Substitutions in a nanobody directed at bacterial cytidine deaminase

The target is a bacterial cytidine deaminase: MTADPLVAAAAIARSRAFAPYSKFQVGAALETADGAIVMGCNVESASYGLTMCAERTAIFKGVSEGLRRFVKVAVVTDTDAPTPPCGACRQLLWEFAPDAVVLLANLKGDVLKFTVRELLPAAFDAGQLGG

The starting nanobody, numbered sequentially like the target, is: QVQLQESGGGLVEAGGSLRLSCLGSGLTISDYDMGWFRQAPGKEREFVASITSSGRGTNYADSVKGRFTISRDNAKNTVYLQMSSLKPEDTAVYYCAGAAFRTPHVWGQGTQVTVSS

Modelled complex:
């Protein structure tokens, strides 16, 4: 699982994170059907409403370069358990990667696997995620 | 054809040092963010360290922070991992990897590091 190239790319992307306030660095990588990879990282602002998560920076970078549909997503955090995307990032994943596999990984080789469709219905049904 | 080739592994006593090298062949490393990963027998491959293409951003796994240093020499098309204060728990095959926009991932073939007590 951690040998997955997209997870490795996301782990490497963490070195670009700009997180002076939280010190929490996140890397993300997206893959198109033809194998093109786009990396992103979180970028924090002193105005927290302008802070961007890693998945969002990767999606916007890819879209701004003309890529429109992603089939695989990796998100890497330095945590004991892999961390799911926030609600805003789930919405963007639905729009640009609705059929994608999502790999949530840490640096220790732990990987959780979802589809984007699983993440979106789970968000509407928060009691099921919590329960 | 191998595009990344690791070297510098070997047997070393605990407390010792090694320097791993990752040479690009047929690819220009300066275009890539680079990383080191390791895999011990029976374990998943885990992140060790990464460095941006410019060399200005680095990250380290907690288990190696303060003991390992990643660096790059773009003129020599090479990335290094300086390992010091080695522990038996550092025993693994070490792989380098490169990532760049719109390119497929690149892995090296790995170099064995064995740390004896």

Every structure and binding outcome described here comes from computational prediction, not from measurement.

In terms of binding the target, P104R is predicted to leave the nanobody on par with the starting design. The binder's Pro104, in CDR3, only grazes the target's Ile37. Arginine also reaches toward the target's Asp34 and Gly35, but these contacts are just as faint, which may be why its length and charge bring no gain. The starting design is kept.

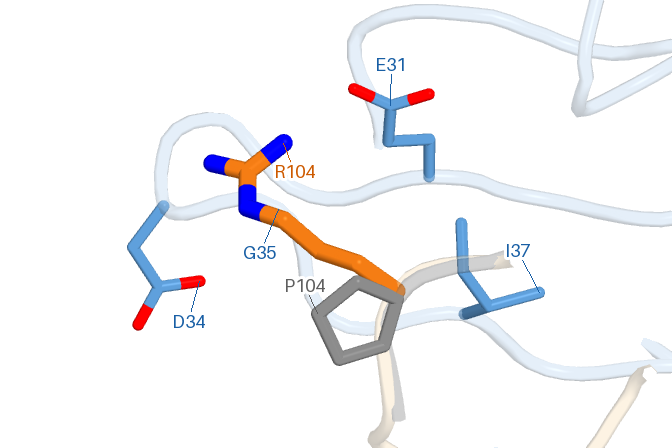
P104R near the target's Glu31, Asp34, Gly35 and Ile37, with the old side chain gray, the new one orange and the target's residues blue. The close-ups each come from a single predicted structure, whose polar contacts are dashed; the text goes by what most predictions agree on, which may be fewer bonds.

A99L gives a much worse predicted binder. The binder's Ala99, in CDR3, rests against Ala9 and Ile12 of a target helix and Met39 of a target strand. With leucine, the model cannot place the nanobody reliably. A methyl group probably fills the available space already, and alanine stays.

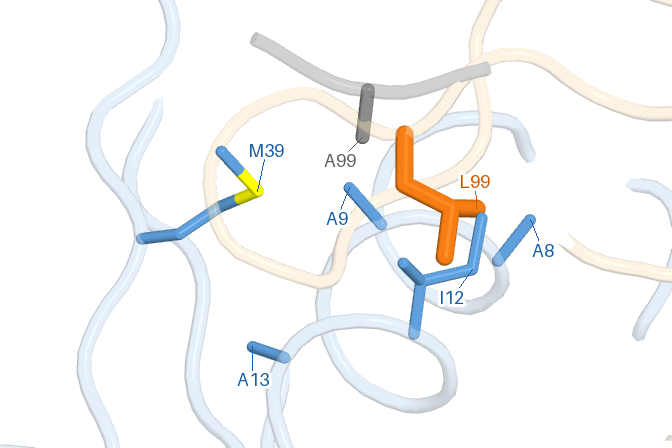
A99L laid onto the earlier design's pose, with the target's Ala8, Ala9, Ile12, Ala13 and Met39.

Relative to the starting design, G57L is predicted to bind better. The binder's Gly57, in CDR2, has no side chain and hardly meets the target's Ser15. Leucine lies against the target's Arg16, whose long side chain offers a hydrocarbon surface below its charged tip. This added packing seems to outweigh the loss of contact between the binder's Thr52 and Ser15. The mutant becomes the best design so far.

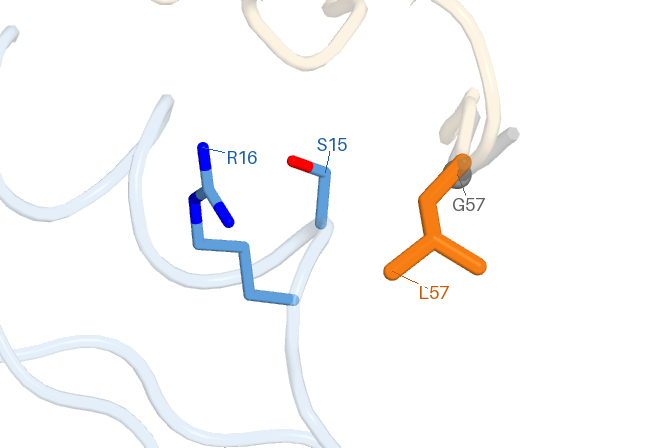
G57L beside the target's Ser15 and Arg16.

S50V/S53N is expected to make the binder far inferior to the best design so far. In CDR2, valine keeps Ser50's contact with the target's Ile12 and adds one with Ser15, while Asn53 forms a hydrogen bond to the target's Arg16, which Ser53 only brushes in the Leu57 design. However, the binder's framework residue Phe47 loses its contact with the target's Ala11. The branched valine may be nudging the helix away, but the two substitutions cannot be judged separately, and neither is kept.

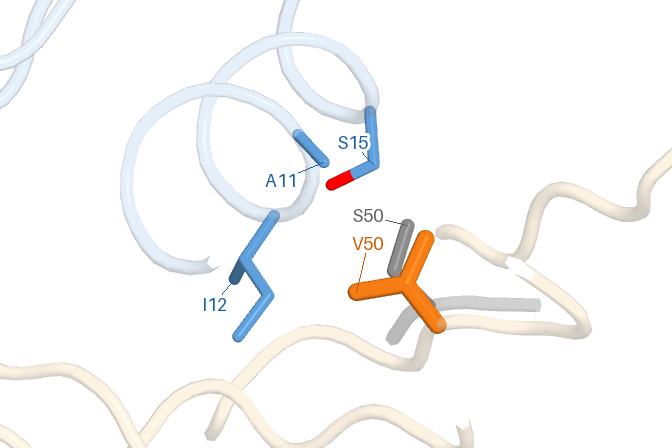
S50V beside the target's Ala11, Ile12 and Ser15.

S50H yields a much worse binder in the prediction. The small Ser50 sits directly against the target's Ile12, and with histidine in its place no dependable binding arrangement emerges. The ring is likely too large for the gap between nanobody and helix, so serine is retained.

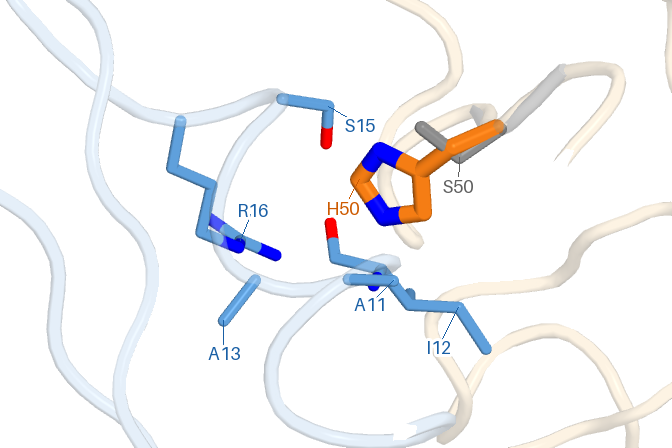
S50H laid onto the earlier design's pose, with the target's Ala11, Ile12, Ala13, Ser15 and Arg16.

Relative to the best design so far, S50Y is predicted to bind far worse. An aromatic ring can be a good partner for isoleucine, but only where there is room for it. Replacing the serine that touches the target's Ile12 again leaves the position of the nanobody uncertain, which supports a limit on size here. The mutant is discarded.

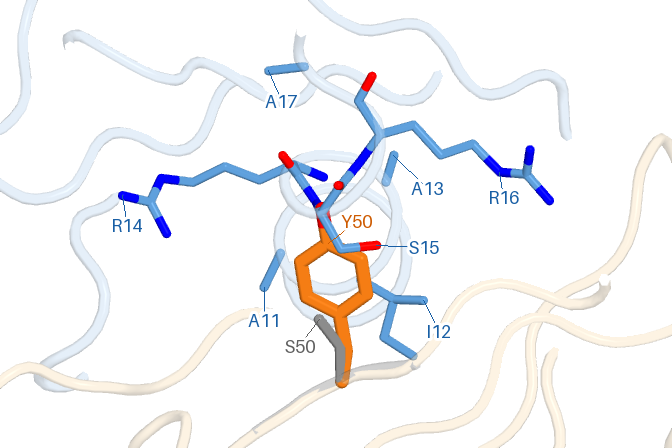
S50Y laid onto the earlier design's pose, with the target's helix from Ala11 through Arg16 and the following Ala17.

In terms of modelled binding, A99I leaves the nanobody well below the best design so far. The binder's Ala99 now nestles against the target's Ala9 and Met39, and isoleucine, like leucine, gives no credible complex. Since the two isomers branch at different carbons and fare alike, volume is the likelier obstacle than shape. Alanine remains.

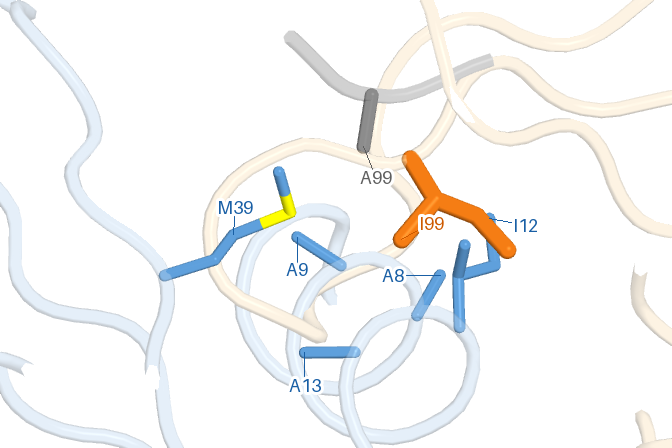
A99I laid onto the earlier design's pose, with the target's Ala8, Ala9, Ile12, Ala13 and Met39.

D33E makes for a much worse predicted binder. The binder's Asp33, in CDR1, forms a salt bridge with the target's Arg16 while leaning on Ile12. Glutamate keeps the charge and adds just one methylene group, yet the model no longer settles on a binding position. The site appears to need the carboxylate at the shorter reach of aspartate, which is kept.

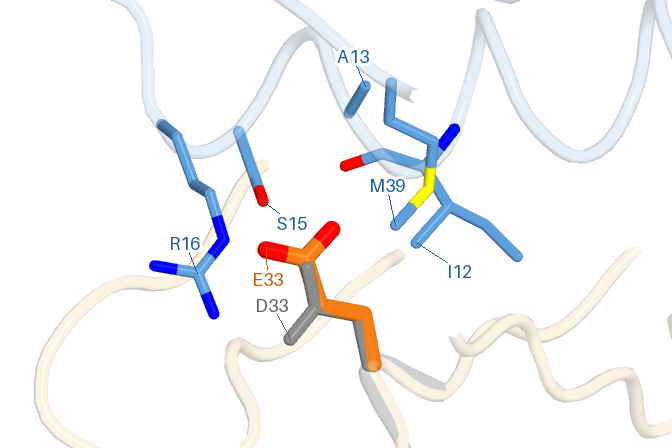
D33E laid onto the earlier design's pose, with the target's Ile12, Ala13, Ser15, Arg16 and Met39.

Compared with the best design so far, T103R/P104R is expected to bind better. At position 103 of CDR3, arginine skims the target's Ile37 much as threonine does. At 104, where proline has no persistent contact in this design, arginine donates a hydrogen bond to the backbone of the target's Asp34, in a loop. That bond is a plausible source of the gain, but P104R alone was neutral in the starting design, so neither substitution can take sole credit. Both are carried forward, together with Leu57.

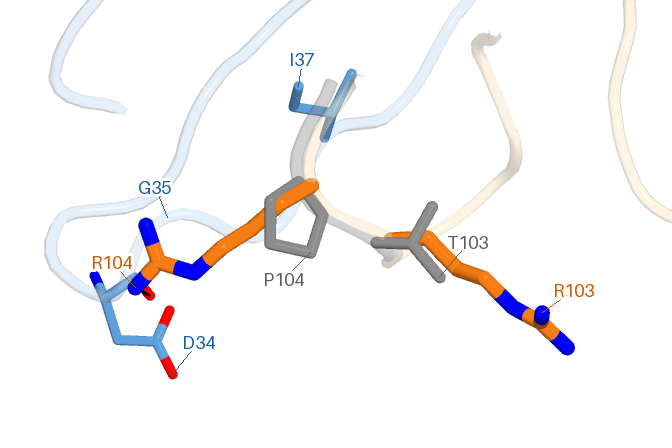
T103R/P104R beside the target's Asp34, Gly35 and Ile37.

D33L/N59Y is predicted to make the binder far inferior to the best design so far. Leucine removes the charge with which the binder's Asp33 pairs with the target's Arg16. Tyrosine replaces Asn59 of CDR2, which touches the target's Ser15 and hydrogen bonds to Gln25. The mutant cannot be placed with any certainty. Either loss could be responsible, and both original residues stay.

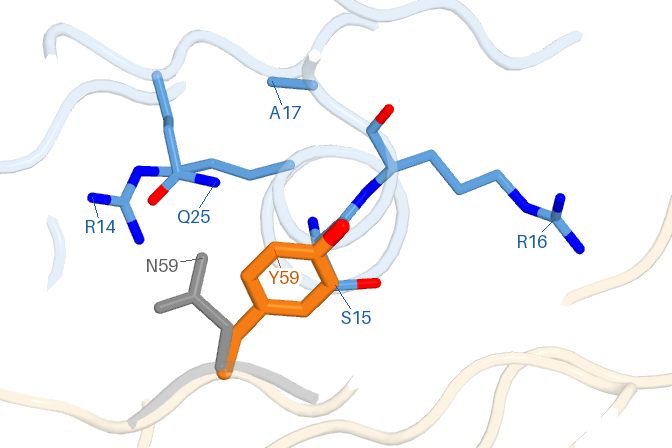
N59Y laid onto the earlier design's pose, with the target's Arg14, Ser15, Arg16, Ala17 and Gln25.

D33Y/L57R produces a much worse binder by prediction. The binder's Asp33 and Leu57 both engage the target's Arg16, one through charge and the other through packing, and without them no trustworthy complex is found. Exchanging the acid for a bulky ring while bringing a positive charge near Arg16 could well turn attraction into repulsion, although the share of each substitution is unknown. The pair is dropped.

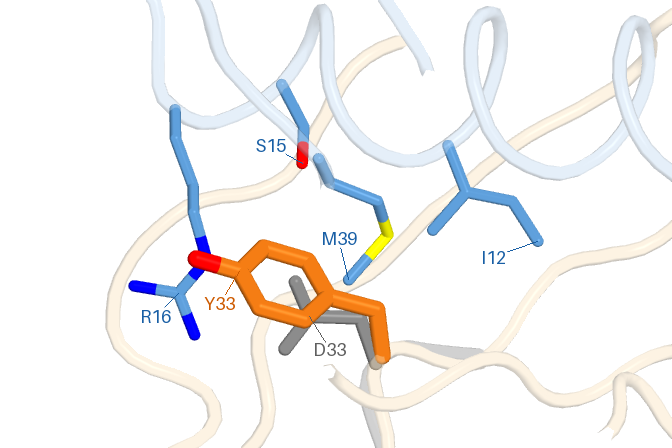
D33Y laid onto the earlier design's pose, with the target's Ile12, Ser15, Arg16 and Met39.

Relative to the best design so far, S50R/L57M is computed to bind far worse. The binder's Ser50 and Leu57 contact the target's Ile12 and Arg16, respectively, whereas the mutant finds no well-defined seat on the helix. Methionine is a mild replacement for leucine, so suspicion falls on arginine, in line with the other enlargements at position 50. Methionine is not tested alone, however, and neither substitution is adopted.

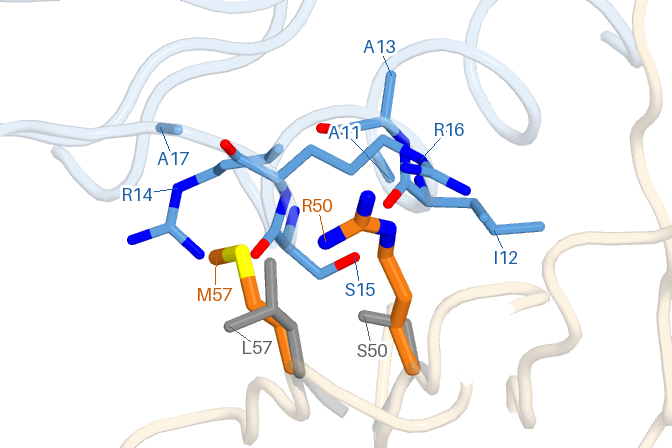
S50R/L57M laid onto the earlier design's pose, with the target's residues from Ala11 through Ala17.

For binding the target, R104Y is expected to make the nanobody far inferior to the best design so far. The hydrogen bond from the binder's Arg104 to the backbone of the target's Asp34 disappears, and tyrosine finds no lasting contact. Elsewhere in CDR3, Phe101 loses touch with the target's Lys61, and Arg102 with Leu67. This suggests that the residue at 104 affects how the whole loop sits. Arginine is retained.

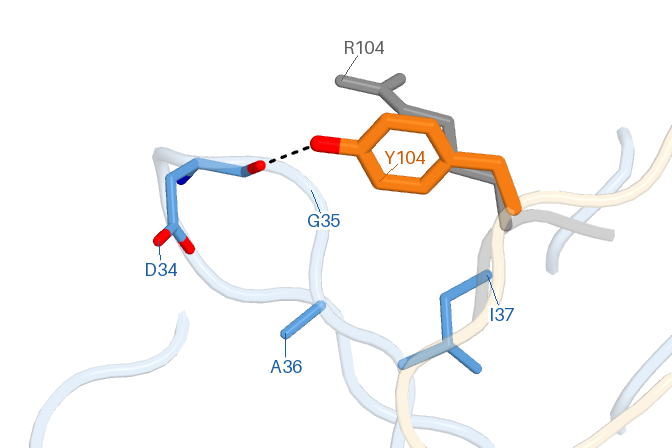
R104Y near the target's Asp34, Gly35, Ala36 and Ile37.

R102T gives a worse predicted binder. The binder's Arg102 forms a backbone-to-backbone hydrogen bond with Ile37 on a target strand, while its side chain lies along the target's Leu67 and hydrogen bonds to the backbone of Glu65. Threonine preserves the bond to Ile37, which requires no particular side chain, but seems too short for the other interactions. Arg102 stays.

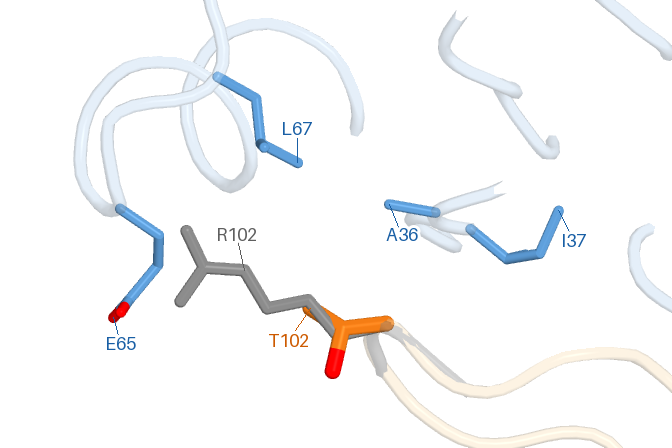
R102T with the target's Ala36, Ile37, Glu65 and Leu67.

Against the best design so far, R102M/R104D is predicted to bind far worse. Methionine at 102 keeps the backbone bond to the target's Ile37 and the contact with Leu67, but has no donor for the backbone of Glu65. Aspartate at 104 gives up the bond to the target's Asp34, merely brushes Gly35, and puts a negative charge near an acidic residue. The losses may add up, though their separate weights are unknown. Both arginines are kept.

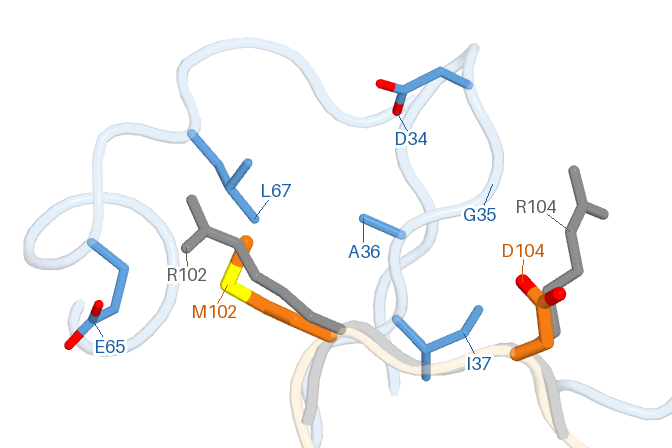
R102M/R104D with the target's Asp34, Gly35, Ala36, Ile37, Glu65 and Leu67.

In terms of binding the target, H105F is predicted to make the binder superior to the best design so far. The binder's His105, in CDR3, contacts the target's Pro5 and Ile37. Phenylalanine leaves Ile37 and spreads over Pro5, Ala8, Ala9 and Ile12, a nonpolar helix face that should suit a hydrocarbon ring better than a polar imidazole. Other binder residues also gain: Leu57 meets the target's Ser15, Arg103 forms a backbone-to-backbone hydrogen bond with Ile37, and Trp107 rests on Ala3. Phe105 is carried forward.

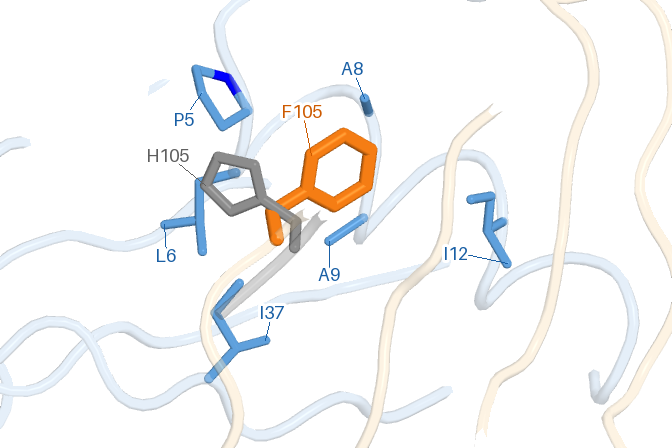
H105F with the target's Pro5, Leu6, Ala8, Ala9, Ile12 and Ile37.

L57T/R102W results in a worse predicted binder. Threonine at 57 only grazes the target's Ser15, against which leucine sits closely. Tryptophan at 102 keeps the backbone bond to the target's Ile37 and covers Ala36 and Leu67, but loses the bond to Glu65. The added surface, and a hydrogen bond gained between the binder's Ser53 and the target's Arg16, apparently do not compensate. The decline cannot be assigned to either substitution alone, and both are set aside.

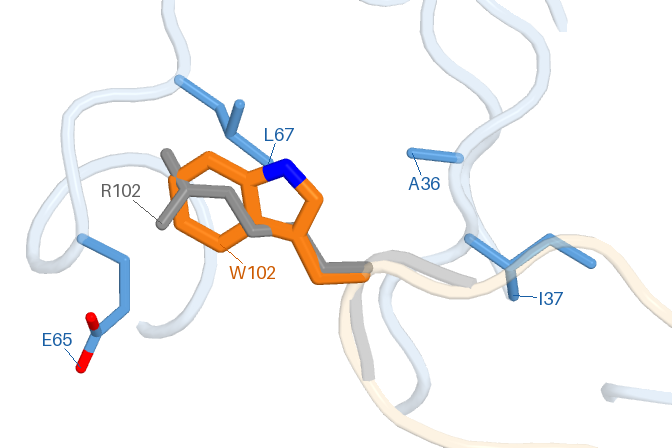
R102W with the target's Ala36, Ile37, Glu65 and Leu67.

The best design overall carries G57L/T103R/P104R/H105F. It is predicted to bind far better than the starting nanobody, through a confidently modelled interface.

Its sequence is: QVQLQESGGGLVEAGGSLRLSCLGSGLTISDYDMGWFRQAPGKEREFVASITSSGRLTNYADSVKGRFTISRDNAKNTVYLQMSSLKPEDTAVYYCAGAAFRRRFVWGQGTQVTVSS

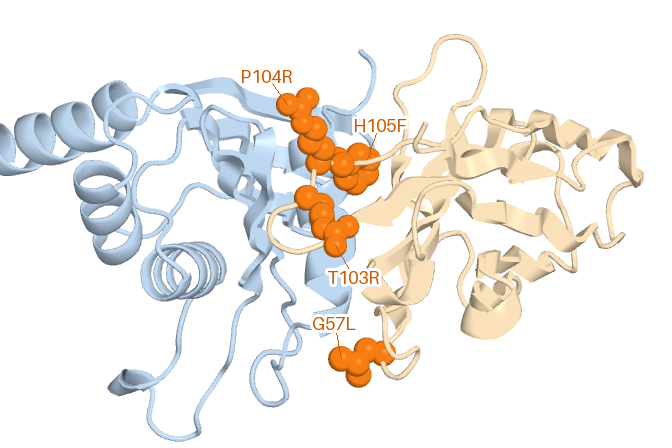
The whole final complex, with the target pale blue, the binder pale orange and the side chains that differ from the start as orange spheres.

The predictions favor a binder that fits closely around the target's helix from Pro5 to Arg16. They favor small residues at the binder's positions 50 and 99, serine and alanine, and aspartate at 33 to pair with the target's Arg16. Nonpolar bulk is favored where there seems to be room, with leucine at 57 near the target's Ser15 and Arg16, and phenylalanine at 105 on the helix's nonpolar face. The binder's framework residues Phe37, Phe47 and Trp107, and Phe101 in CDR3, supply further packing, but are never varied. Its Asn59, which bonds to the target's Gln25, is changed only in a pair, so its own importance is unsettled.

Along the target's strand around Ile37, the predictions favor backbone pairing from the binder's positions 102 and 103, with arginines at 102 and 104 donating hydrogen bonds to the backbone of the target's Glu65 and Asp34. Arginine at 103 belongs to the favored combination, though its side chain has no clear role. The predictions weigh against enlarging positions 50 or 99, lengthening or neutralizing Asp33, and trading the arginines at 102 and 104 for side chains that give up those hydrogen bonds.